# Editing a minibinder against an anti-sigma factor antagonist

The target was an anti-sigma factor antagonist from Micromonosporaceae.

Target sequence: MSMSVTVNVLMDGSTVVSVRGEIDHGNAATLRQDLVAAATQRRPSELRVDLGLVTFLDSAAVGALVGAQREAGAEGVRLVIHRASPFVHRQLRVAGVDQLLGAPAEPDPDHIAF

Starting binder sequence: SPENEVTPNYEFQGKDGKLTIQAVMDRKTKMSLVKVFDKDGKEIKKVEIPNSEADKFVDDFTKEHQ

The predicted pose of the binder on its target:
């Protein structure tokens, strides 16, 4: 499975990490490392993870997101999922990790934003 | 390959408009190709540096051009 990661450090002081592809045990640790690096290098007040182009995640991926949120929080950085497809959103809810979900955003019928 | 790369982009306000620093960081070679683009998307600088030096480059460039 393959994954690509882009990090946008914006002029407003926020950071958006965009992930594309599939996240599983083979790349979950890499994703966690990328997220923690984004949180610690610039310490944005909020790090938004965009999963809108993620087509698959498993329990290792969820664990990586939870672990990254915990590590970012230790640095004073609020890590939240900014966007997810309806499928990914359901996977996160089934996993019981509602703390990853951000504040509600403008509704999008093809995506559930937080 | 994209799996071996992470691409941070840093936007900041320069003296003549927005500047964007893009670092394509290769996890395997540990080298970054760093490019700077002006407000119109024109590449105005390109360097290849170790991944470990990318943060310093960004900090130095931002301070010099804000």

All structures and all effects of sequence changes described here were predicted by computer, and none was measured.

## V6→I

The first variant lengthened V6, in the binder's first strand, to isoleucine. The valine had rested against target V5.

This edit was predicted to improve binding greatly, and the variant became the incumbent. I6 still met target V5 and now also reached V7 and D34. Isoleucine keeps the β-branching that suits a strand, and its extra carbon probably covered nonpolar surface that was exposed in the starting complex.

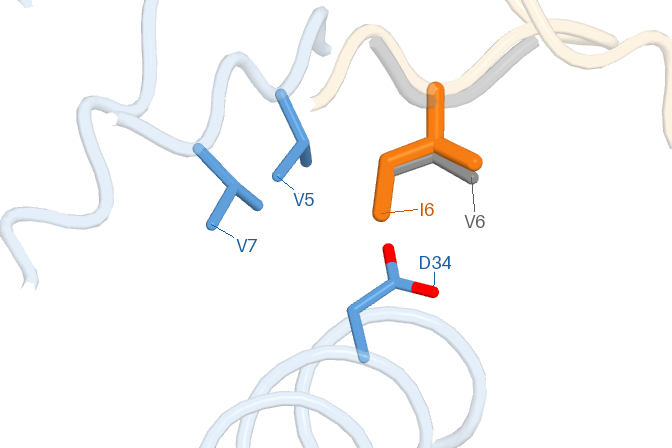
The V6→I edit beside target V5, V7 and D34, with the old side chain in gray, the new one in orange and target residues in blue. These views use one predicted model apiece and draw its polar contacts as dashes; a bond that most other predictions lack is treated as absent in the text.

## V58→W

In the binder's first helix, V58, which only grazed target R42, was replaced with tryptophan.

The change was predicted to impair binding severely, so valine stayed. The binder could no longer be placed reliably on the target, leaving no contacts to interpret. Perhaps the indole was too large for the space around the helix.

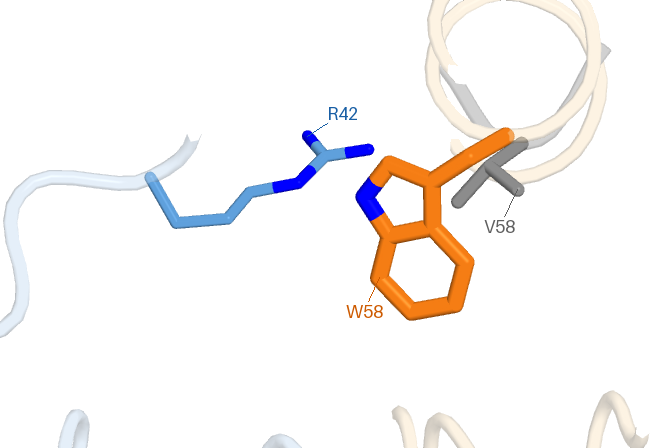
The V58→W edit, shown with target R42.

## E11→R

Arginine reversed the charge of binder E11, a first-strand residue whose backbone was hydrogen-bonded to that of target V9.

Predicted binding was strongly impaired, and the variant was dropped. R11 made only glancing contact with target V9 and M11. The backbone bond was gone, as was the hydrogen bond from binder N9 to target N8. A long, positive side chain may have unsettled this end of the pairing between binder and target strands.

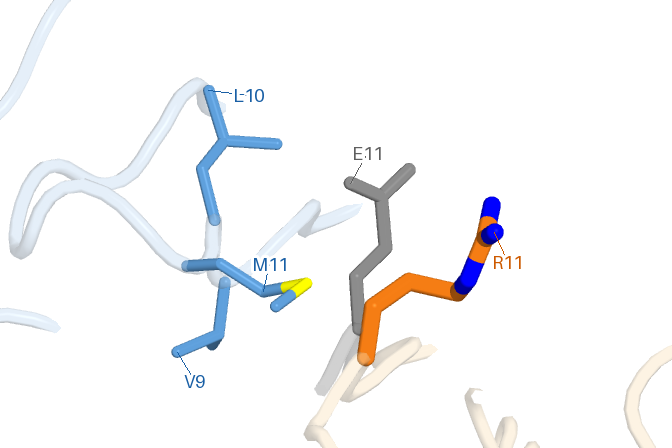
The E11→R edit near target V9, L10 and M11.

## D55→E

Binder D55, in the first helix, lay at the limit of contact with target Q41 and R42. Glutamate extended it by a methylene.

The edit was predicted to improve binding and joined I6 in the incumbent. E55 settled against target Q41, and binder Y10 gained contact with the same glutamine. Since the charge was unchanged, the longer reach was the likely benefit.

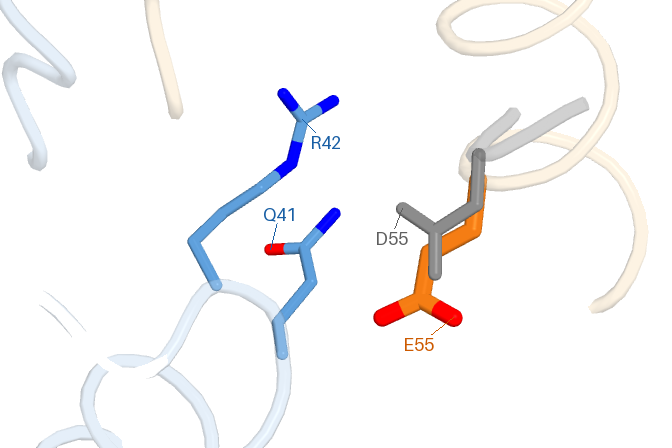
The D55→E edit with target Q41 and R42.

## F12→G

Glycine removed the side chain of F12, which sat in the binder's first strand and just brushed target M11.

The prediction was a large impairment of binding, and phenylalanine was retained. No dependable arrangement of the complex emerged. So faint a contact hardly explained the loss; more plausibly, the ring supported the binder's own fold, or flexible glycine weakened the strand.

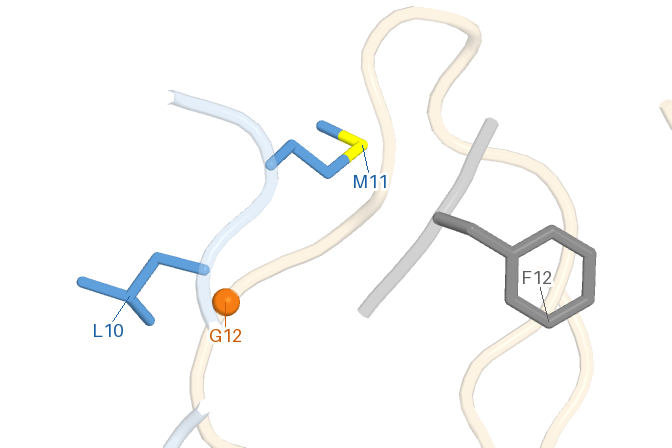
The F12→G variant laid onto the earlier design's pose, with target L10 and M11.

## R27→I

From a binder loop, R27 leaned on target T30 and formed a salt bridge with D34, both helical residues. This variant substituted isoleucine.

Binding was predicted to be badly impaired, and the incumbent stood. The variant's position on the target was too uncertain to read. A short, nonpolar side chain cannot pair with aspartate, so losing the salt bridge was a likely cause, although this edit did not separate charge from reach or loop shape.

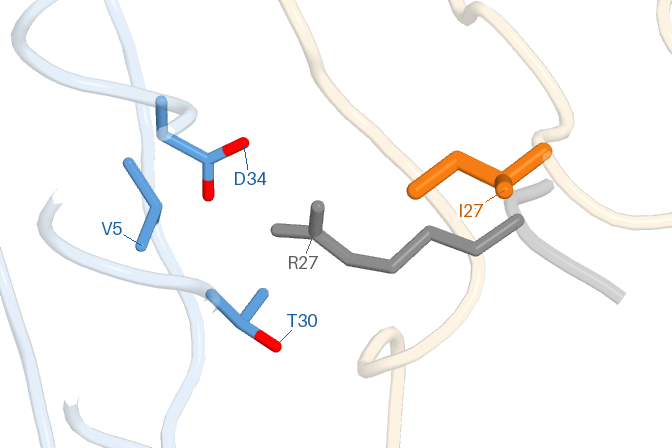
The R27→I edit, with target V5, T30 and D34 drawn.

## P8→Y

Tyrosine took the place of P8, a residue in the binder's first strand that had only skimmed target V7.

The substitution was predicted to improve binding by a wide margin, giving an incumbent with I6, Y8 and E55. Y8 lay against target V7 and Q41, spanning strand and helix. Binder T7 gained contact with target T6, while binder E3 lost target S2. The ring probably filled space that proline had left empty, and removing proline may also have made the strand more regular.

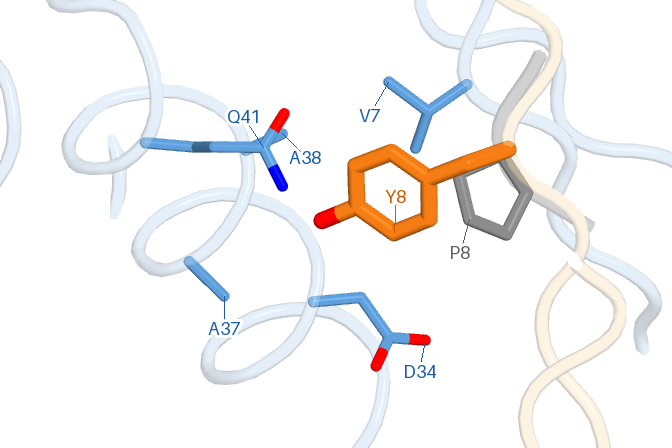
The P8→Y edit among target V7, D34, A37, A38 and Q41.

## F12→M

Binder F12, still in marginal contact with target M11, was changed to methionine.

Predicted binding was essentially unchanged, and the edit was not adopted. M12 engaged target M11 just as lightly, though binder E11 now rested against that residue. Set beside the glycine result, this suggested that a sizeable hydrophobic side chain sufficed without being aromatic.

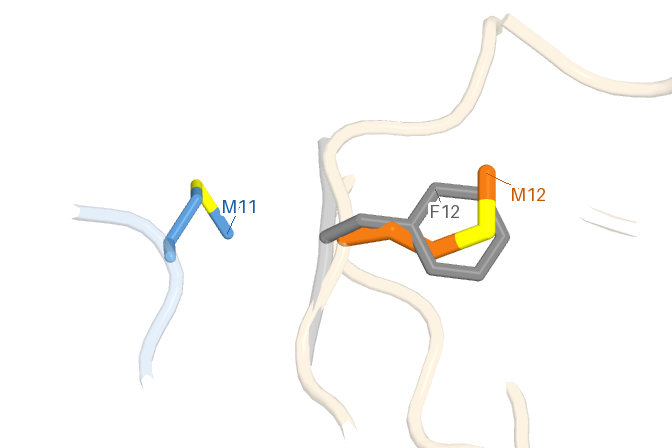
The F12→M edit next to target M11.

## I6→V

Binder I6, which contacted target V5, V7 and D34, was returned to the original valine.

The reversal was predicted to make little difference to binding, and the incumbent kept isoleucine. V6 once again reached only target V5, so its contacts alone did not explain the contrast with the first variant. Binder Y8 had since come to cover target V7 and may have made the extra carbon redundant. An edit's value can evidently shift as the surrounding sequence changes.

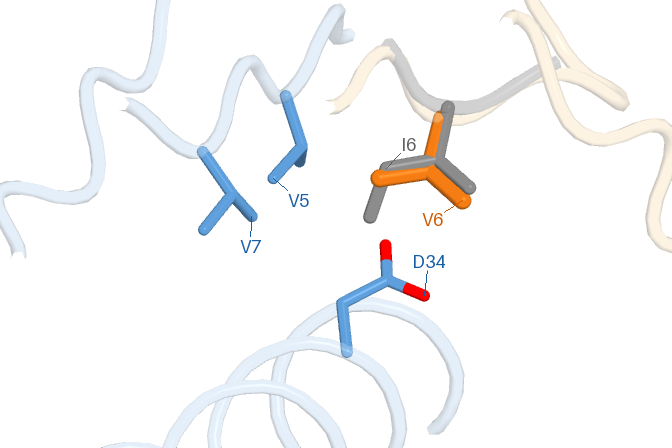
The I6→V edit with target V5, V7 and D34.

## T7→I

In the binder's first strand, T7 shared backbone hydrogen bonds with target V5 and V7 and lay against T6. It was replaced with isoleucine.

Binding was predicted to stay about level, so threonine remained. I7 reproduced the backbone bonds and the contact with target T6. The threonine hydroxyl thus appeared dispensable when a β-branched shape was preserved.

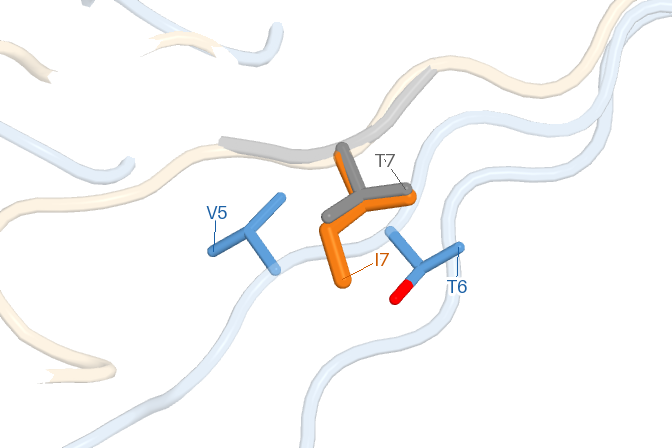
The T7→I edit alongside target V5 and T6.

## T7→N

The same binder threonine, paired with target V5 and V7 and touching T6, was next changed to asparagine.

This variant was predicted to impair binding and was set aside. N7 kept those contacts, but neighbouring I6 lost its contact with target V7. Asparagine favors strands less than threonine or isoleucine does, so a subtle loosening of the strand would fit both results.

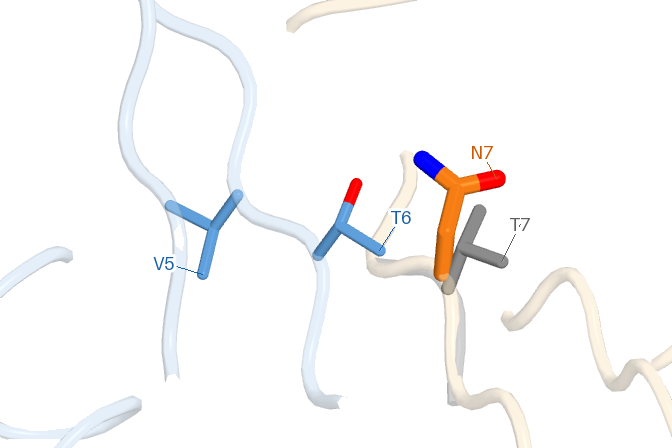
The T7→N edit alongside target V5 and T6.

## E11→D

Aspartate shortened binder E11, which by now rested on target L10 as well as bonding to the backbone of V9.

No appreciable change in binding was predicted, and glutamate was kept. D11 held the backbone bond but lost target L10, while binder E3 regained target S2. The strand pairing, which arginine had disrupted, seemed to matter more than the leucine contact.

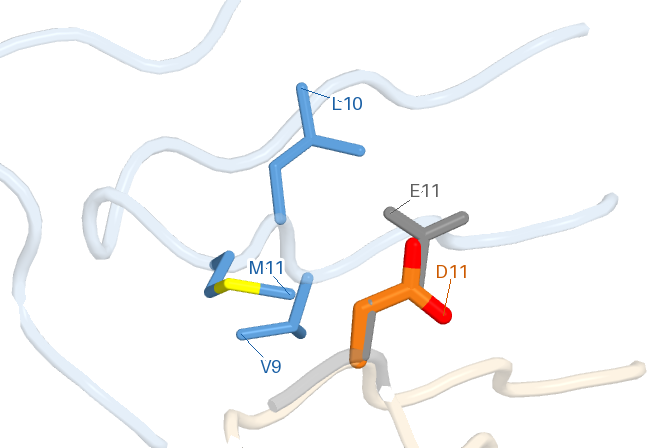
The E11→D edit near target V9, L10 and M11.

## K18→R

On the binder's second strand, K18 lay against target M11. This variant exchanged it for arginine.

The exchange was predicted to be roughly neutral for binding and was not carried forward. R18 made the same contact, presumably because either residue can offer methionine a long aliphatic stem.

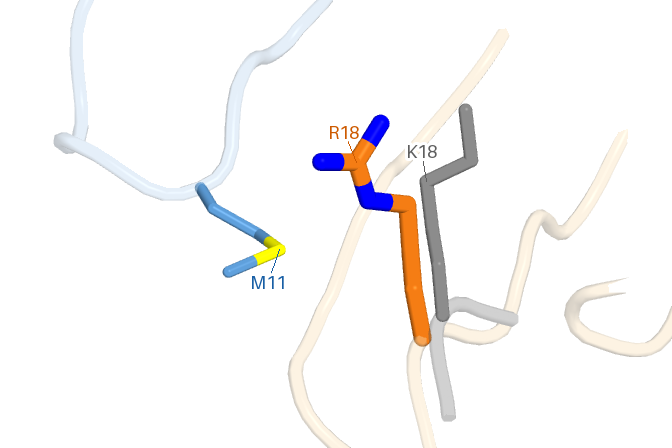
The K18→R edit beside target M11.

## E11→F

Phenylalanine replaced binder E11, putting a nonpolar ring at the position that bonded to target V9 and contacted L10.

Predicted binding hardly moved, leaving the incumbent in place. F11 preserved the backbone bond and lay against target N8 and L10. A negative charge was apparently unnecessary here, so arginine's effect more likely came from its own charge or shape than from removal of the acid.

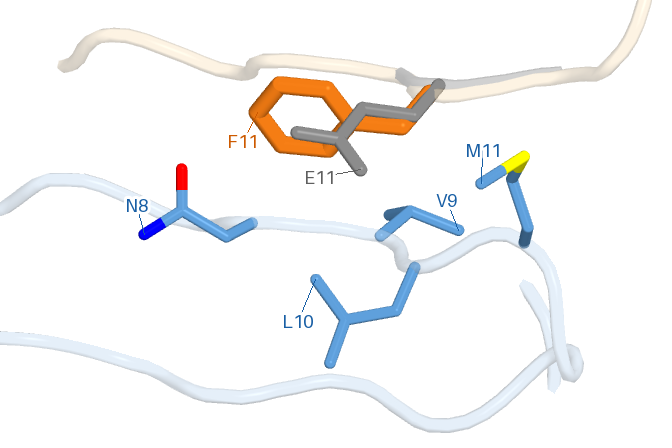
The E11→F edit with target N8, V9, L10 and M11.

## F12→W

Binder F12, on the fringe of target M11, was enlarged to tryptophan.

The larger ring was predicted to impair binding, and the variant was discarded. W12 also scarcely met target M11, so the contacts offered no explanation. Together with glycine and methionine, the result hinted at a preferred size range, possibly set by packing within the binder.

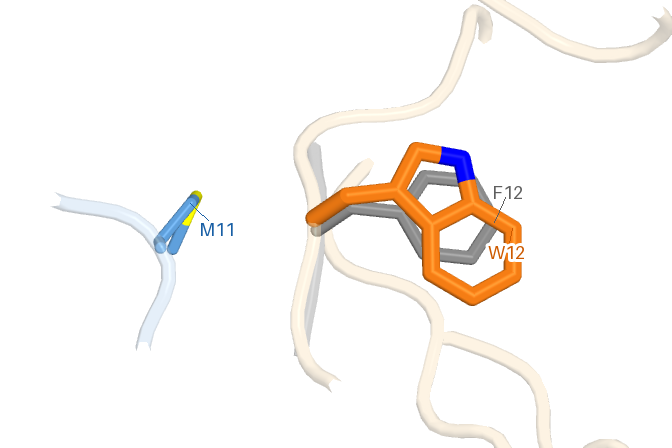
The F12→W edit next to target M11.

## Y10→W

In the binder's first strand, Y10 nestled against target V9, Q41 and R42 and was hydrogen-bonded to Q41. It was changed to tryptophan.

The variant was predicted to bind about as well as the incumbent, which kept its tyrosine. W10 lost target R42 but retained V9 and Q41, including a hydrogen bond to the latter. Either aromatic residue seemed able to bridge the target's strand and helix.

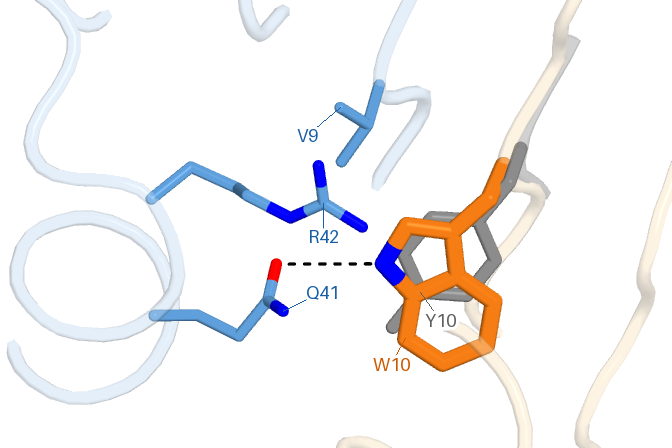
The Y10→W edit among target V9, Q41 and R42.

## Q13→H

Histidine was substituted for Q13, a first-strand binder residue that only just reached target M11.

The edit left predicted binding much as it was and was not retained. H13 made fuller contact with target M11. That methionine sat in a loop at the edge of the site, where extra packing may have been worth little.

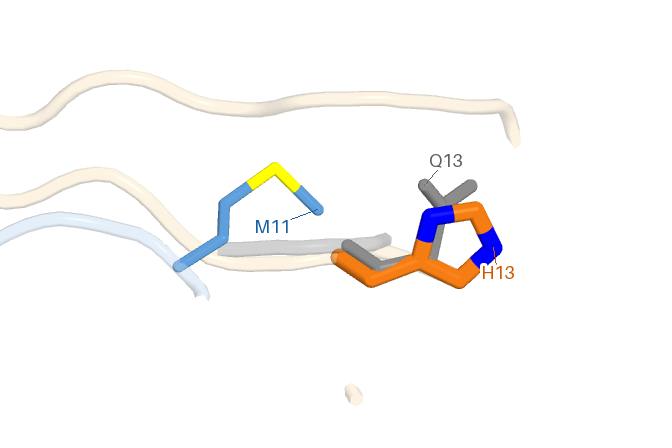
The Q13→H edit beside target M11.

## S1→L

The binder's N-terminal loop residue, S1, had no consistent contact with the target. This variant made it leucine.

Binding was predicted to be largely unaffected, and serine stayed. L1 found no lasting partner either, probably lying too far from the target for its hydrophobicity to help. Binder I6 lost contact with target V7 at no evident cost, suggesting that the same loss did not by itself explain the T7→N result.

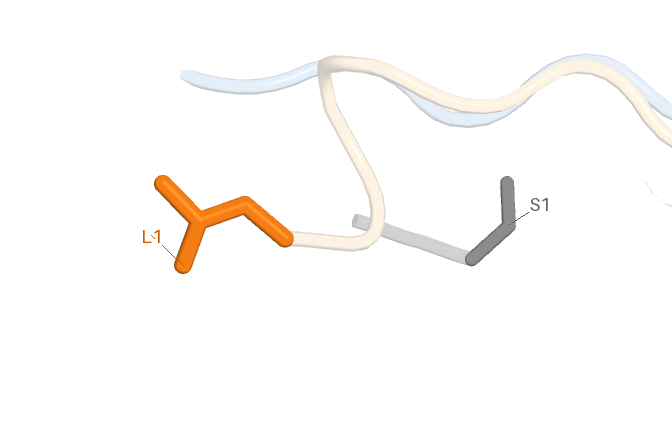
The S1→L edit, with the old binder laid onto the new pose and no target residue close enough to draw.

## M31→K

Lysine introduced a positive charge in place of M31, a residue of the binder's third strand that made no persistent target contact.

Predicted binding remained about the same, and the incumbent was unchanged. K31 likewise stayed clear of the target, although binder E3 again touched target S2. The position appeared to lie outside the binding surface.

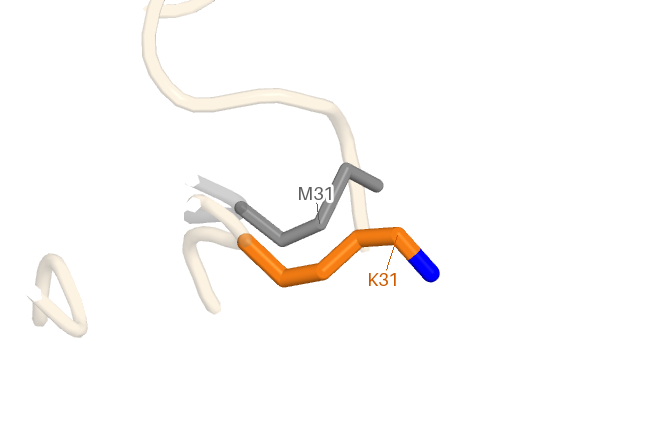
The M31→K edit, with no target residue near enough to be shown.

## The design with V6→I, P8→Y and D55→E

The best design overall carried V6→I, P8→Y and D55→E. Together these edits were predicted to improve binding greatly over the start, and the interface was modelled with confidence.

Final binder sequence: SPENEITYNYEFQGKDGKLTIQAVMDRKTKMSLVKVFDKDGKEIKKVEIPNSEAEKFVDDFTKEHQ

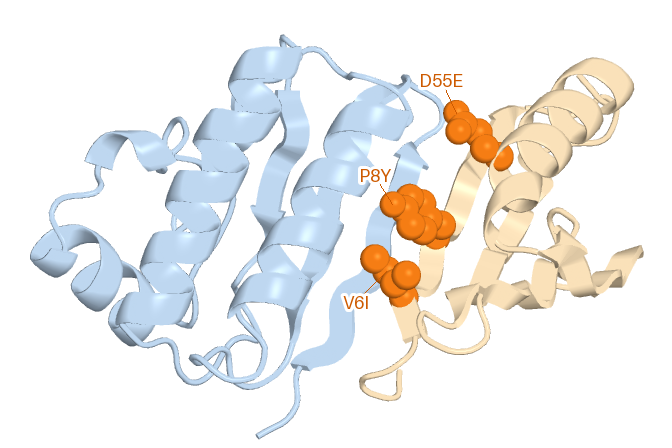
The whole final complex, with the target in pale blue, the binder in pale orange and side chains that differ from the start as orange spheres.

The predictions favored a binder strand paired with the target's strand, with backbone hydrogen bonds running from binder T7, N9 and E11 to target V5, V7 and V9. Between those binder positions, I6, Y8 and Y10 covered the target's valines and reached its helix at D34 and Q41. Tyrosine was much preferred to proline at binder position 8, and with it present, isoleucine or valine served at 6. Position 7 did best with a β-branched residue, and position 10 accepted tyrosine or tryptophan. Position 11 tolerated either acid or phenylalanine, while position 12 suited a hydrophobic residue the size of phenylalanine or methionine.

Around that strand, the favored design set binder R27 against target D34 and the longer acid, E55, against target Q41. Lysine or arginine at binder position 18 met target M11. Binder D59 formed a salt bridge with target R42, though, like binder N9, it was never varied.

The predictions argued against asparagine at binder position 7, arginine at 11, glycine or tryptophan at 12, isoleucine in place of the salt-bridging arginine at 27, and the bulk of tryptophan at 58.